# Substitutions in a nanobody against an autophagy-related protein

The target was an autophagy-related protein: MAKISFKMEHPLERRQAEAARIREKYPDRIPVIVERAEKSDIPDIDKKKYLVPADLTVGQFVYVVRKRIKLTPEKAIFIFIKNILPPTAAMMSAIYEENKDEDGFLYMTYSGENTFGSLIM

The starting nanobody, numbered sequentially along its chain, was: EVQLVESGGGLVQPGGSLTLSCAASGFTFSSSDLAWYRQAPGKKRELVAGIDPDGESDYMDSVKGRFTISRDNAKNSVYLQMNSLRAEDTAVYYCATDTLESGLIIIVWGQGTLVTVSS

Every structure and outcome described here came from a model's prediction, not from an experiment.

## Asp54 to Gln and Ile105 to Trp

The first candidate changed the binder's Asp54 to Gln and Ile105 to Trp, and was predicted to destabilize the complex. Asp54, in CDR2, had no lasting contact. Ile105, in CDR3, lay against target Lys47 and Tyr50 and paired its backbone with Lys49 and Leu51. A bulky indole may have disturbed that pairing, but the candidate could not be placed reliably.

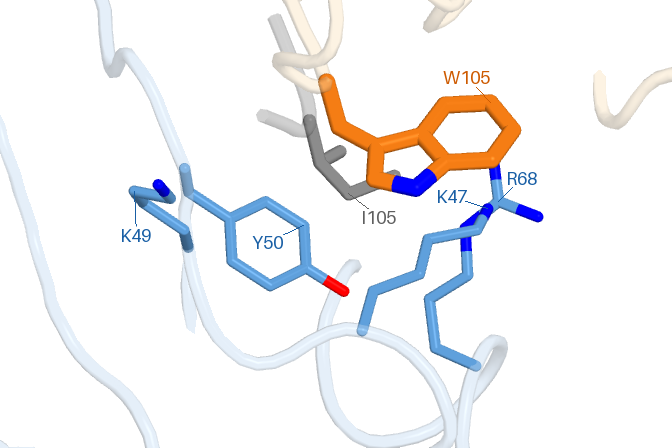
Ile105 to Trp, with the old side chain gray, the new one orange, and target Lys47, Lys49, Tyr50 and Arg68 blue. Only one of the repeated predictions is pictured each time, with dashes for its possible hydrogen bonds; only those that persist from model to model count as bonds in the text.

## Leu100 to Phe and Ile107 to Leu

Changing Leu100 to Phe and Ile107 to Leu, both in CDR3, was expected to reduce affinity. Leu100 had rested on target Lys47, while Ile107 sat among target Val52, Pro53, Phe61 and Val64. That hydrophobic pocket may be sensitive to shape, though no dependable structure emerged to show it.

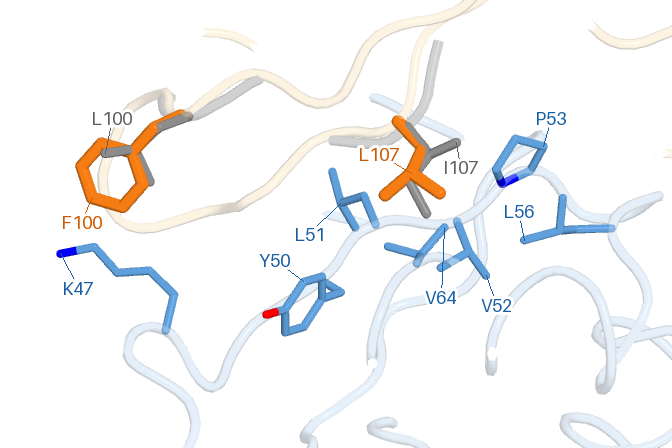
Ile107 to Leu and Leu100 to Phe, with target Lys47, Val52, Pro53 and Val64.

## Ile106 to Val

On its own, Ile106 to Val was predicted to be harmful. This CDR3 isoleucine had leaned on target Tyr26 and Leu51. Valine is one carbon smaller and perhaps fell short, although its placement was uncertain.

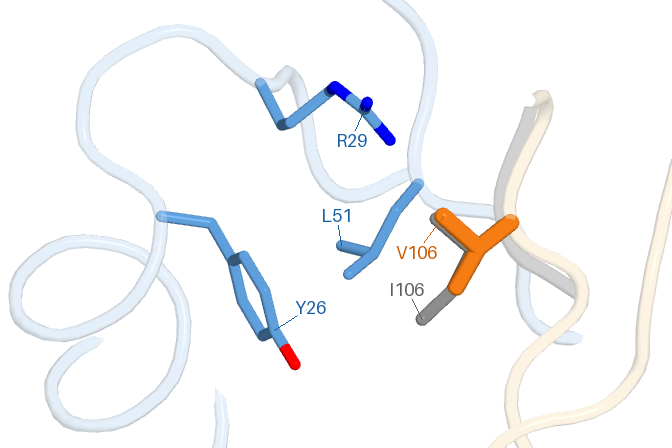
Ile106 to Val, beside target Tyr26, Arg29 and Leu51.

## Asp58 to Asn and Ile106 to Leu

Pairing Asp58 to Asn with Ile106 to Leu was predicted to destabilize the complex. In CDR2, Asp58 had made a hydrogen bond to target Tyr63 and a salt bridge to Lys67. Asparagine lacks the charge for that bridge, and leucine branches differently from isoleucine. Without a trustworthy structure, either remained a possible cause.

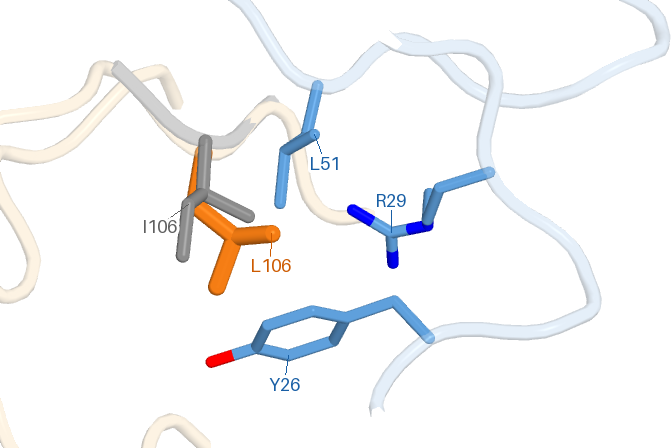
Ile106 to Leu, beside target Tyr26, Arg29 and Leu51.

## Ile107 to Trp and Val108 to Asp

Reduced affinity was expected from Ile107 to Trp with Val108 to Asp. Val108 had only grazed target Arg29, whereas Ile107 occupied the hydrophobic pocket. Tryptophan may have been too large there, but the binding geometry was unresolved.

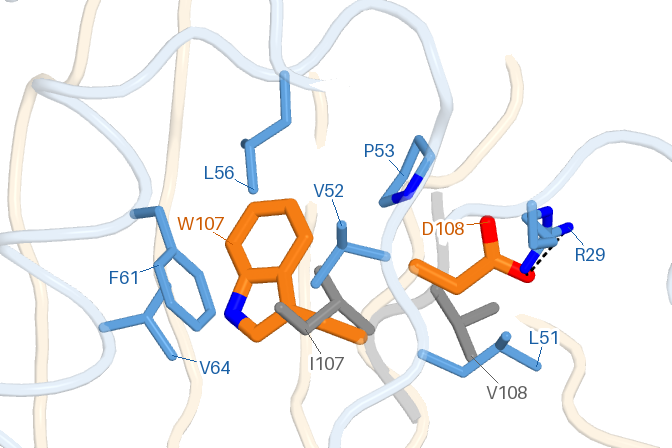
Ile107 to Trp and Val108 to Asp, with target Arg29, Val52, Phe61 and Val64.

## Gly103 to Lys and Leu104 to Ile

Gly103 to Lys with Leu104 to Ile was predicted to be harmless, though no improvement. Like the glycine, Lys103 merely brushed target Lys49. Ile104 still met target Lys49, Tyr50 and Leu51 but missed Ile22, and binder Glu101 lost its salt bridge to target Lys25. Those losses apparently cost little. The starting sequence remained the working design.

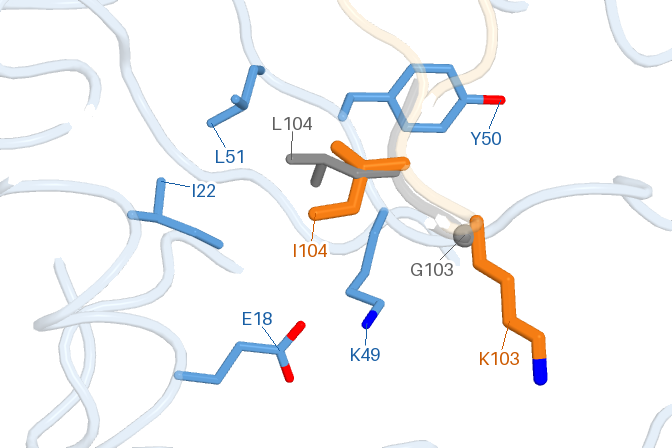
Leu104 to Ile and Gly103 to Lys, with target Glu18, Ile22, Lys49 and Leu51.

## Leu104 to Val and Ile107 to Asp

Together, Leu104 to Val and Ile107 to Asp were predicted to destabilize the complex severely. No reliable arrangement was found. Plausibly, valine underfilled the site beside target Ile22, while aspartate brought a charge into the pocket at target Phe61, where shedding water would be costly.

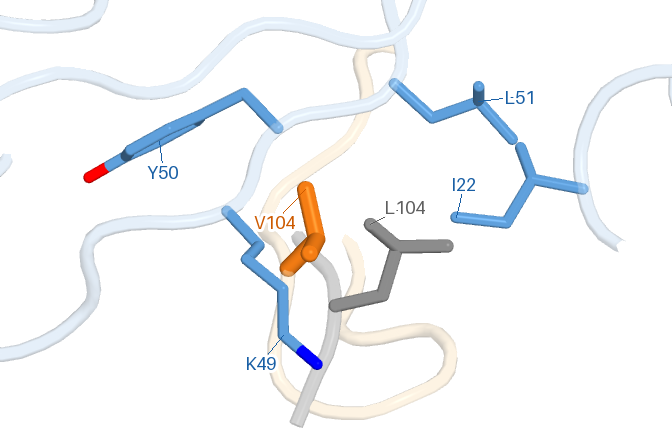
Leu104 to Val, overlaid on the earlier design's pose, with target Ile22, Lys49, Tyr50 and Leu51.

## Ile105 to Trp and Ile107 to Val

A large drop in affinity was expected from Ile105 to Trp with Ile107 to Val. Both isoleucines had formed backbone hydrogen bonds with target Leu51. Enlarging one and shrinking the other may have unseated this stretch of CDR3, though the new contacts could not be established.

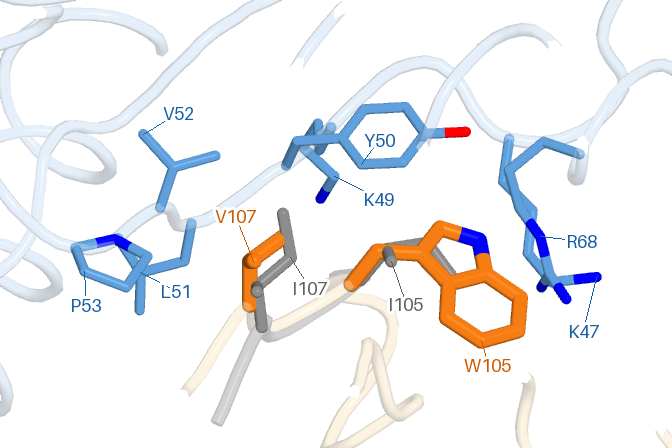
Ile105 to Trp and Ile107 to Val, with target Lys49, Tyr50, Leu51 and Val52.

## Gly103 to Asp and Leu104 to Trp

Gly103 to Asp with Leu104 to Trp was predicted to stabilize the complex, and this candidate became the working design. Trp104 kept leucine's contacts, reached further to target Pro31 and Phe105, and hydrogen-bonded to target Glu18. This suggested a pocket with room for an indole and a partner for its NH. Asp103 formed a salt bridge with target Lys49, despite lying near the like charge of Glu18. Either substitution, or both, could have supplied the gain.

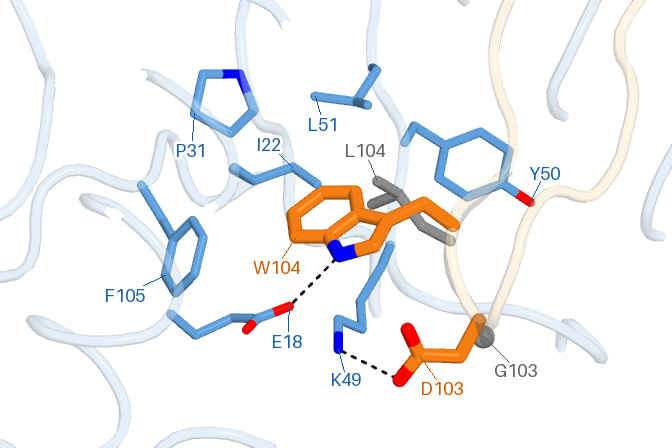
Leu104 to Trp and Gly103 to Asp, with target Glu18, Pro31, Lys49 and Phe105.

## Glu56 to Arg and Ser102 to Gly

Glu56 to Arg in CDR2 and Ser102 to Gly in CDR3 were jointly expected to enhance affinity, and both were carried forward. Neither old residue had a persistent contact. Gly102 had none either, and Arg56 only skimmed target Lys67. Elsewhere, binder Lys44 settled against target Met91, and binder Glu101 against target Tyr26. Contacts at the substituted positions did not explain the gain.

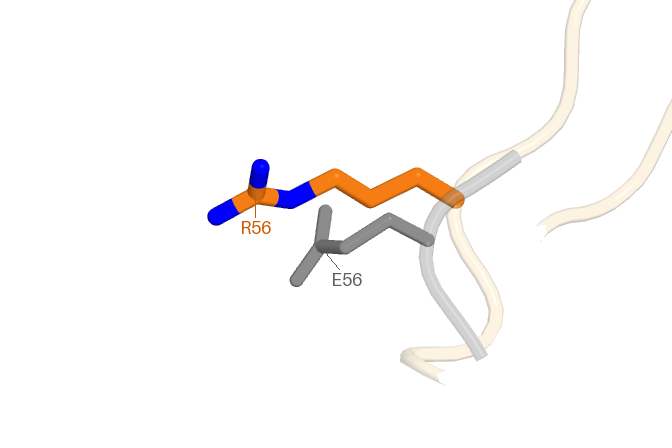
Glu56 to Arg, with no target residue near enough to draw.

## Asp33 to Asn

In CDR1, Asp33 to Asn was predicted to be helpful and joined the working design. Aspartate had lain against target Lys67, whereas asparagine made only glancing contact with Lys67 and Arg68. The contacts offered no clear reason, though a neutral amide may be cheaper to bury partially than a carboxylate.

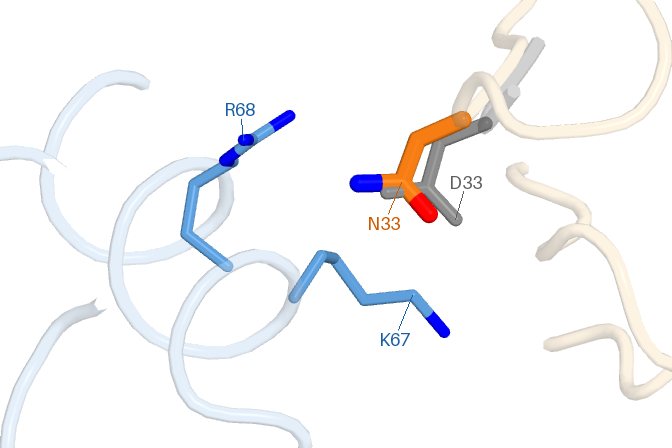
Asp33 to Asn, near target Lys67 and Arg68.

## Leu100 to Gly

Leu100 to Gly was expected to leave affinity about the same, and was not adopted. Removing the side chain ended its contact with target Lys47, which suggested that this contact contributed little.

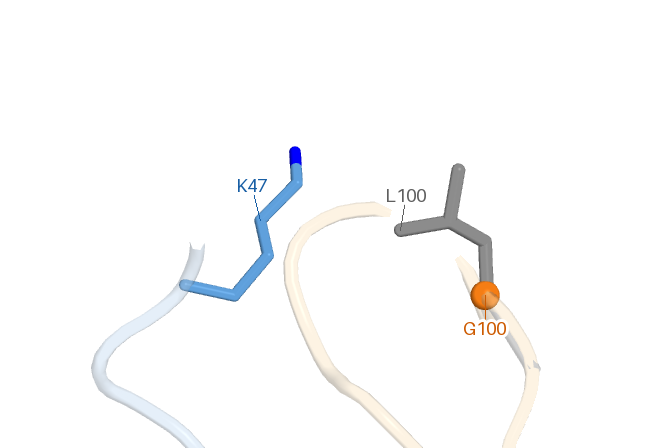
Leu100 to Gly, near target Lys47.

## Gly50 to Asn

The CDR2 substitution Gly50 to Asn was predicted to be harmful. Glycine had scarcely met target Tyr63, while asparagine hydrogen-bonded to its backbone and pressed against target Lys67. Other contacts formed nearby, but the binder's framework residues Tyr37, Lys44 and Arg45 lost interactions with target Gln60, Ala89 and Asp55, respectively. Making room for a side chain may have shifted the nanobody.

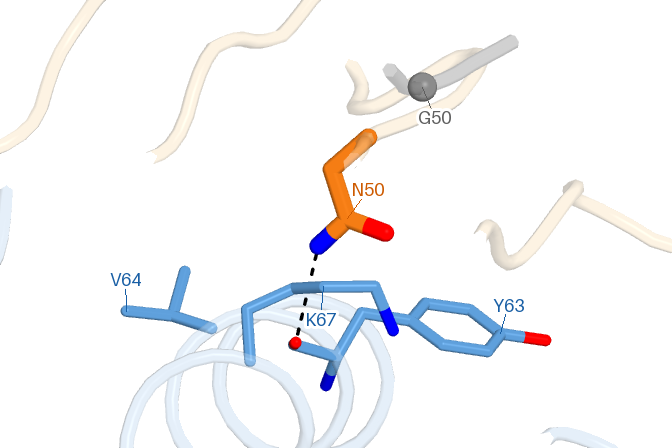
Gly50 to Asn, with target Tyr63, Val64 and Lys67.

## Ile106 to Val

Applied to the updated working design, Ile106 to Val was again expected to reduce affinity. Isoleucine now spanned target Tyr26, Arg29 and Leu51, but valine reached only Leu51. Binder Glu101 also lost its packing against Tyr26. This supported the idea that valine was too short here.

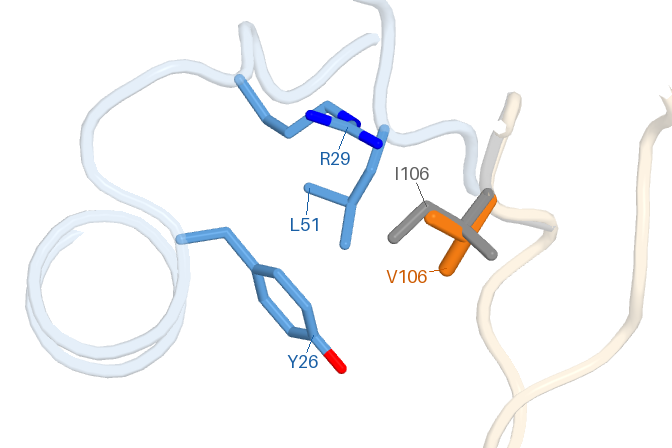
Ile106 to Val, with target Tyr26, Arg29 and Leu51.

## Leu100 to Glu and Ile105 to Glu

Leu100 to Glu with Ile105 to Glu was predicted to be very harmful. The glutamates formed salt bridges with target Lys47 and Arg68, respectively, and the backbone pairing survived, although binder Trp104 lost packing against target Glu18. These contacts did not readily explain so large a loss. Perhaps the bridges failed to repay the cost of stripping water from the charges.

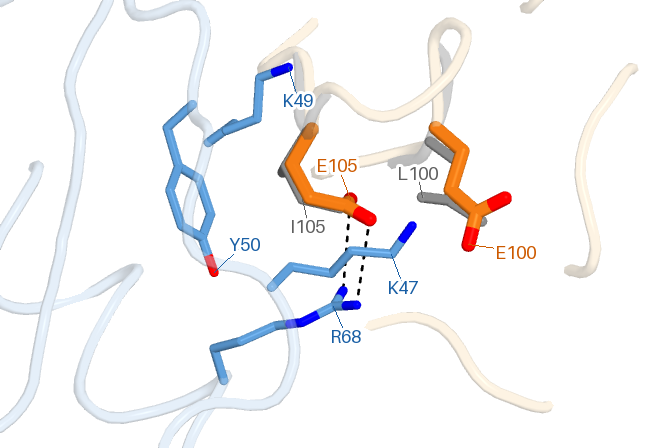
Ile105 to Glu and Leu100 to Glu, with target Lys47, Lys49, Tyr50 and Arg68.

## Asn33 to Gly and Asp58 to Ser

Strong destabilization was predicted for Asn33 to Gly with Asp58 to Ser. Neither smaller residue kept a steady hold on the target, so Asp58's links to Tyr63 and Lys67 vanished. Binder Lys44 and Arg45 also lost their bonds to target Ala89 and Asp55, suggesting a wider loosening.

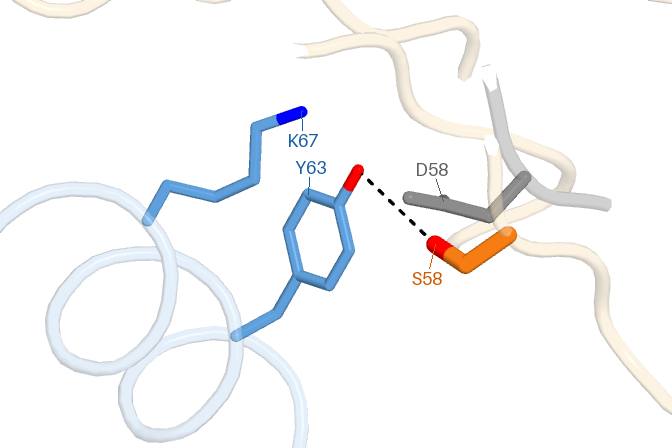
Asp58 to Ser, with target Tyr63 and Lys67.

## Pro53 to Thr and Ile105 to Asn

Changing the binder's Pro53 to Thr and Ile105 to Asn was predicted to be harmless but no better, so the working design stood. Unlike proline, Thr53 hydrogen-bonded to target Lys70, which also gained a salt bridge from binder Asp54. Asn105 preserved the backbone pairing and added hydrogen bonds to target Arg68 and the backbone of Lys47 and Lys49. Losses at binder Lys44 and Glu101 may have offset these gains.

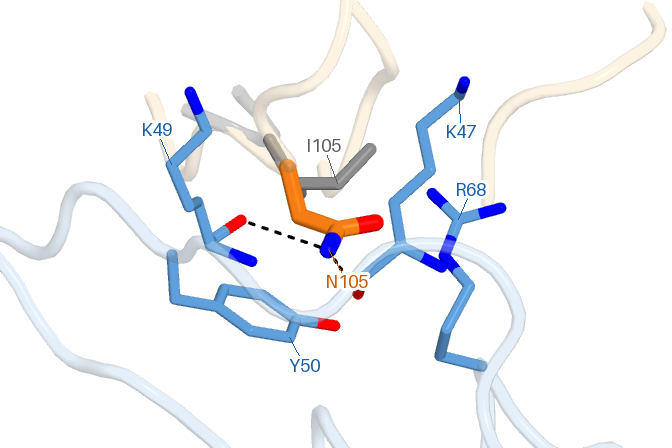
Ile105 to Asn, with target Lys47, Lys49, Tyr50 and Arg68.

## Gly50 to Asn and Leu100 to Asp

Combining Gly50 to Asn with Leu100 to Asp was expected to reduce affinity. Asp100 replaced leucine's packing against target Lys47 with a salt bridge, and Asn50 hydrogen-bonded to target Lys67. However, binder Asp58 let go of target Tyr63, and binder Lys44 left target Met91. Once more, asparagine may have displaced more useful contacts.

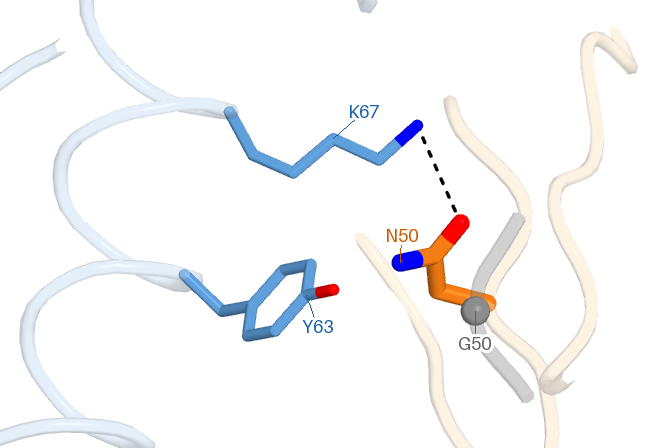
Gly50 to Asn, with target Tyr63 and Lys67.

## Asp58 to Gln and Ile106 to Met

Asp58 to Gln with Ile106 to Met was predicted to destabilize the complex greatly. Methionine retained isoleucine's partners. Gln58 lay against target Tyr63 and Pro73, but lost the hydrogen bond to Tyr63 and traded the Lys67 salt bridge for a hydrogen bond. Binder Asp98 and Leu100 also lost packing. The missing charge was a plausible cause, though it was never isolated.

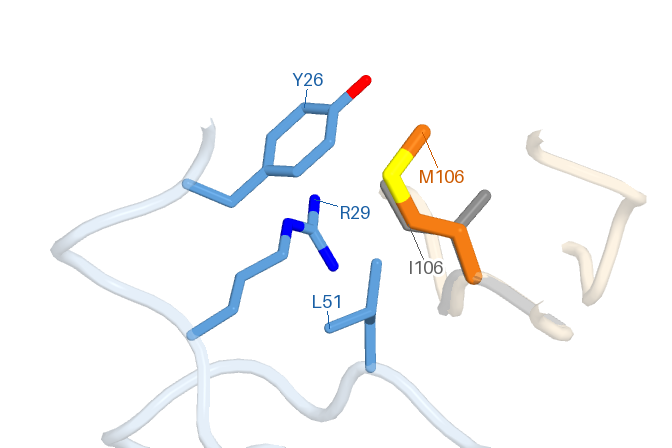
Ile106 to Met, with target Tyr26, Arg29 and Leu51.

## The resulting design and what this target wants

The best design overall carried Asp33 to Asn, Glu56 to Arg, Ser102 to Gly, Gly103 to Asp and Leu104 to Trp. It was predicted to form a far more stable complex than the starting nanobody, with a confidently modelled interface.

Its sequence was: EVQLVESGGGLVQPGGSLTLSCAASGFTFSSSNLAWYRQAPGKKRELVAGIDPDGRSDYMDSVKGRFTISRDNAKNSVYLQMNSLRAEDTAVYYCATDTLEGDWIIIVWGQGTLVTVSS

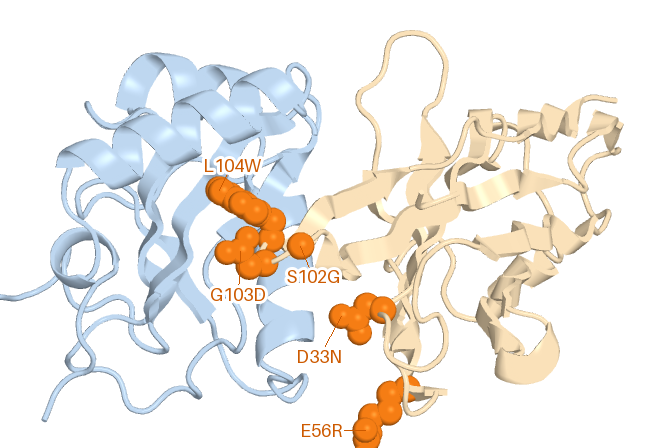
The whole final complex, with the target pale blue, the binder pale orange and the substituted side chains as orange spheres.

The predictions favored a CDR3 that paired its backbone with target Lys49 and Leu51 and filled the neighboring hydrophobic sites. On the binder, that meant a large aromatic at 104, accompanied by Asp103, and isoleucines at 106 and 107. Outside CDR3, they favored Asp58 against target Tyr63 and Lys67, Asn over Asp at binder position 33, and undisturbed framework contacts from Tyr37, Lys44, Arg45, Leu47 and Trp109.

They disfavored valine at binder position 106 and asparagine in place of Gly50. Every candidate that replaced Asp58 or Ile107 also fared worse, though each carried a second substitution. With the same caveat, position 105 tolerated asparagine but not tryptophan or glutamate. Position 100 could lose its side chain, yet both candidates with an acid there fell behind, so a new salt bridge was not in itself a sign of better predicted binding.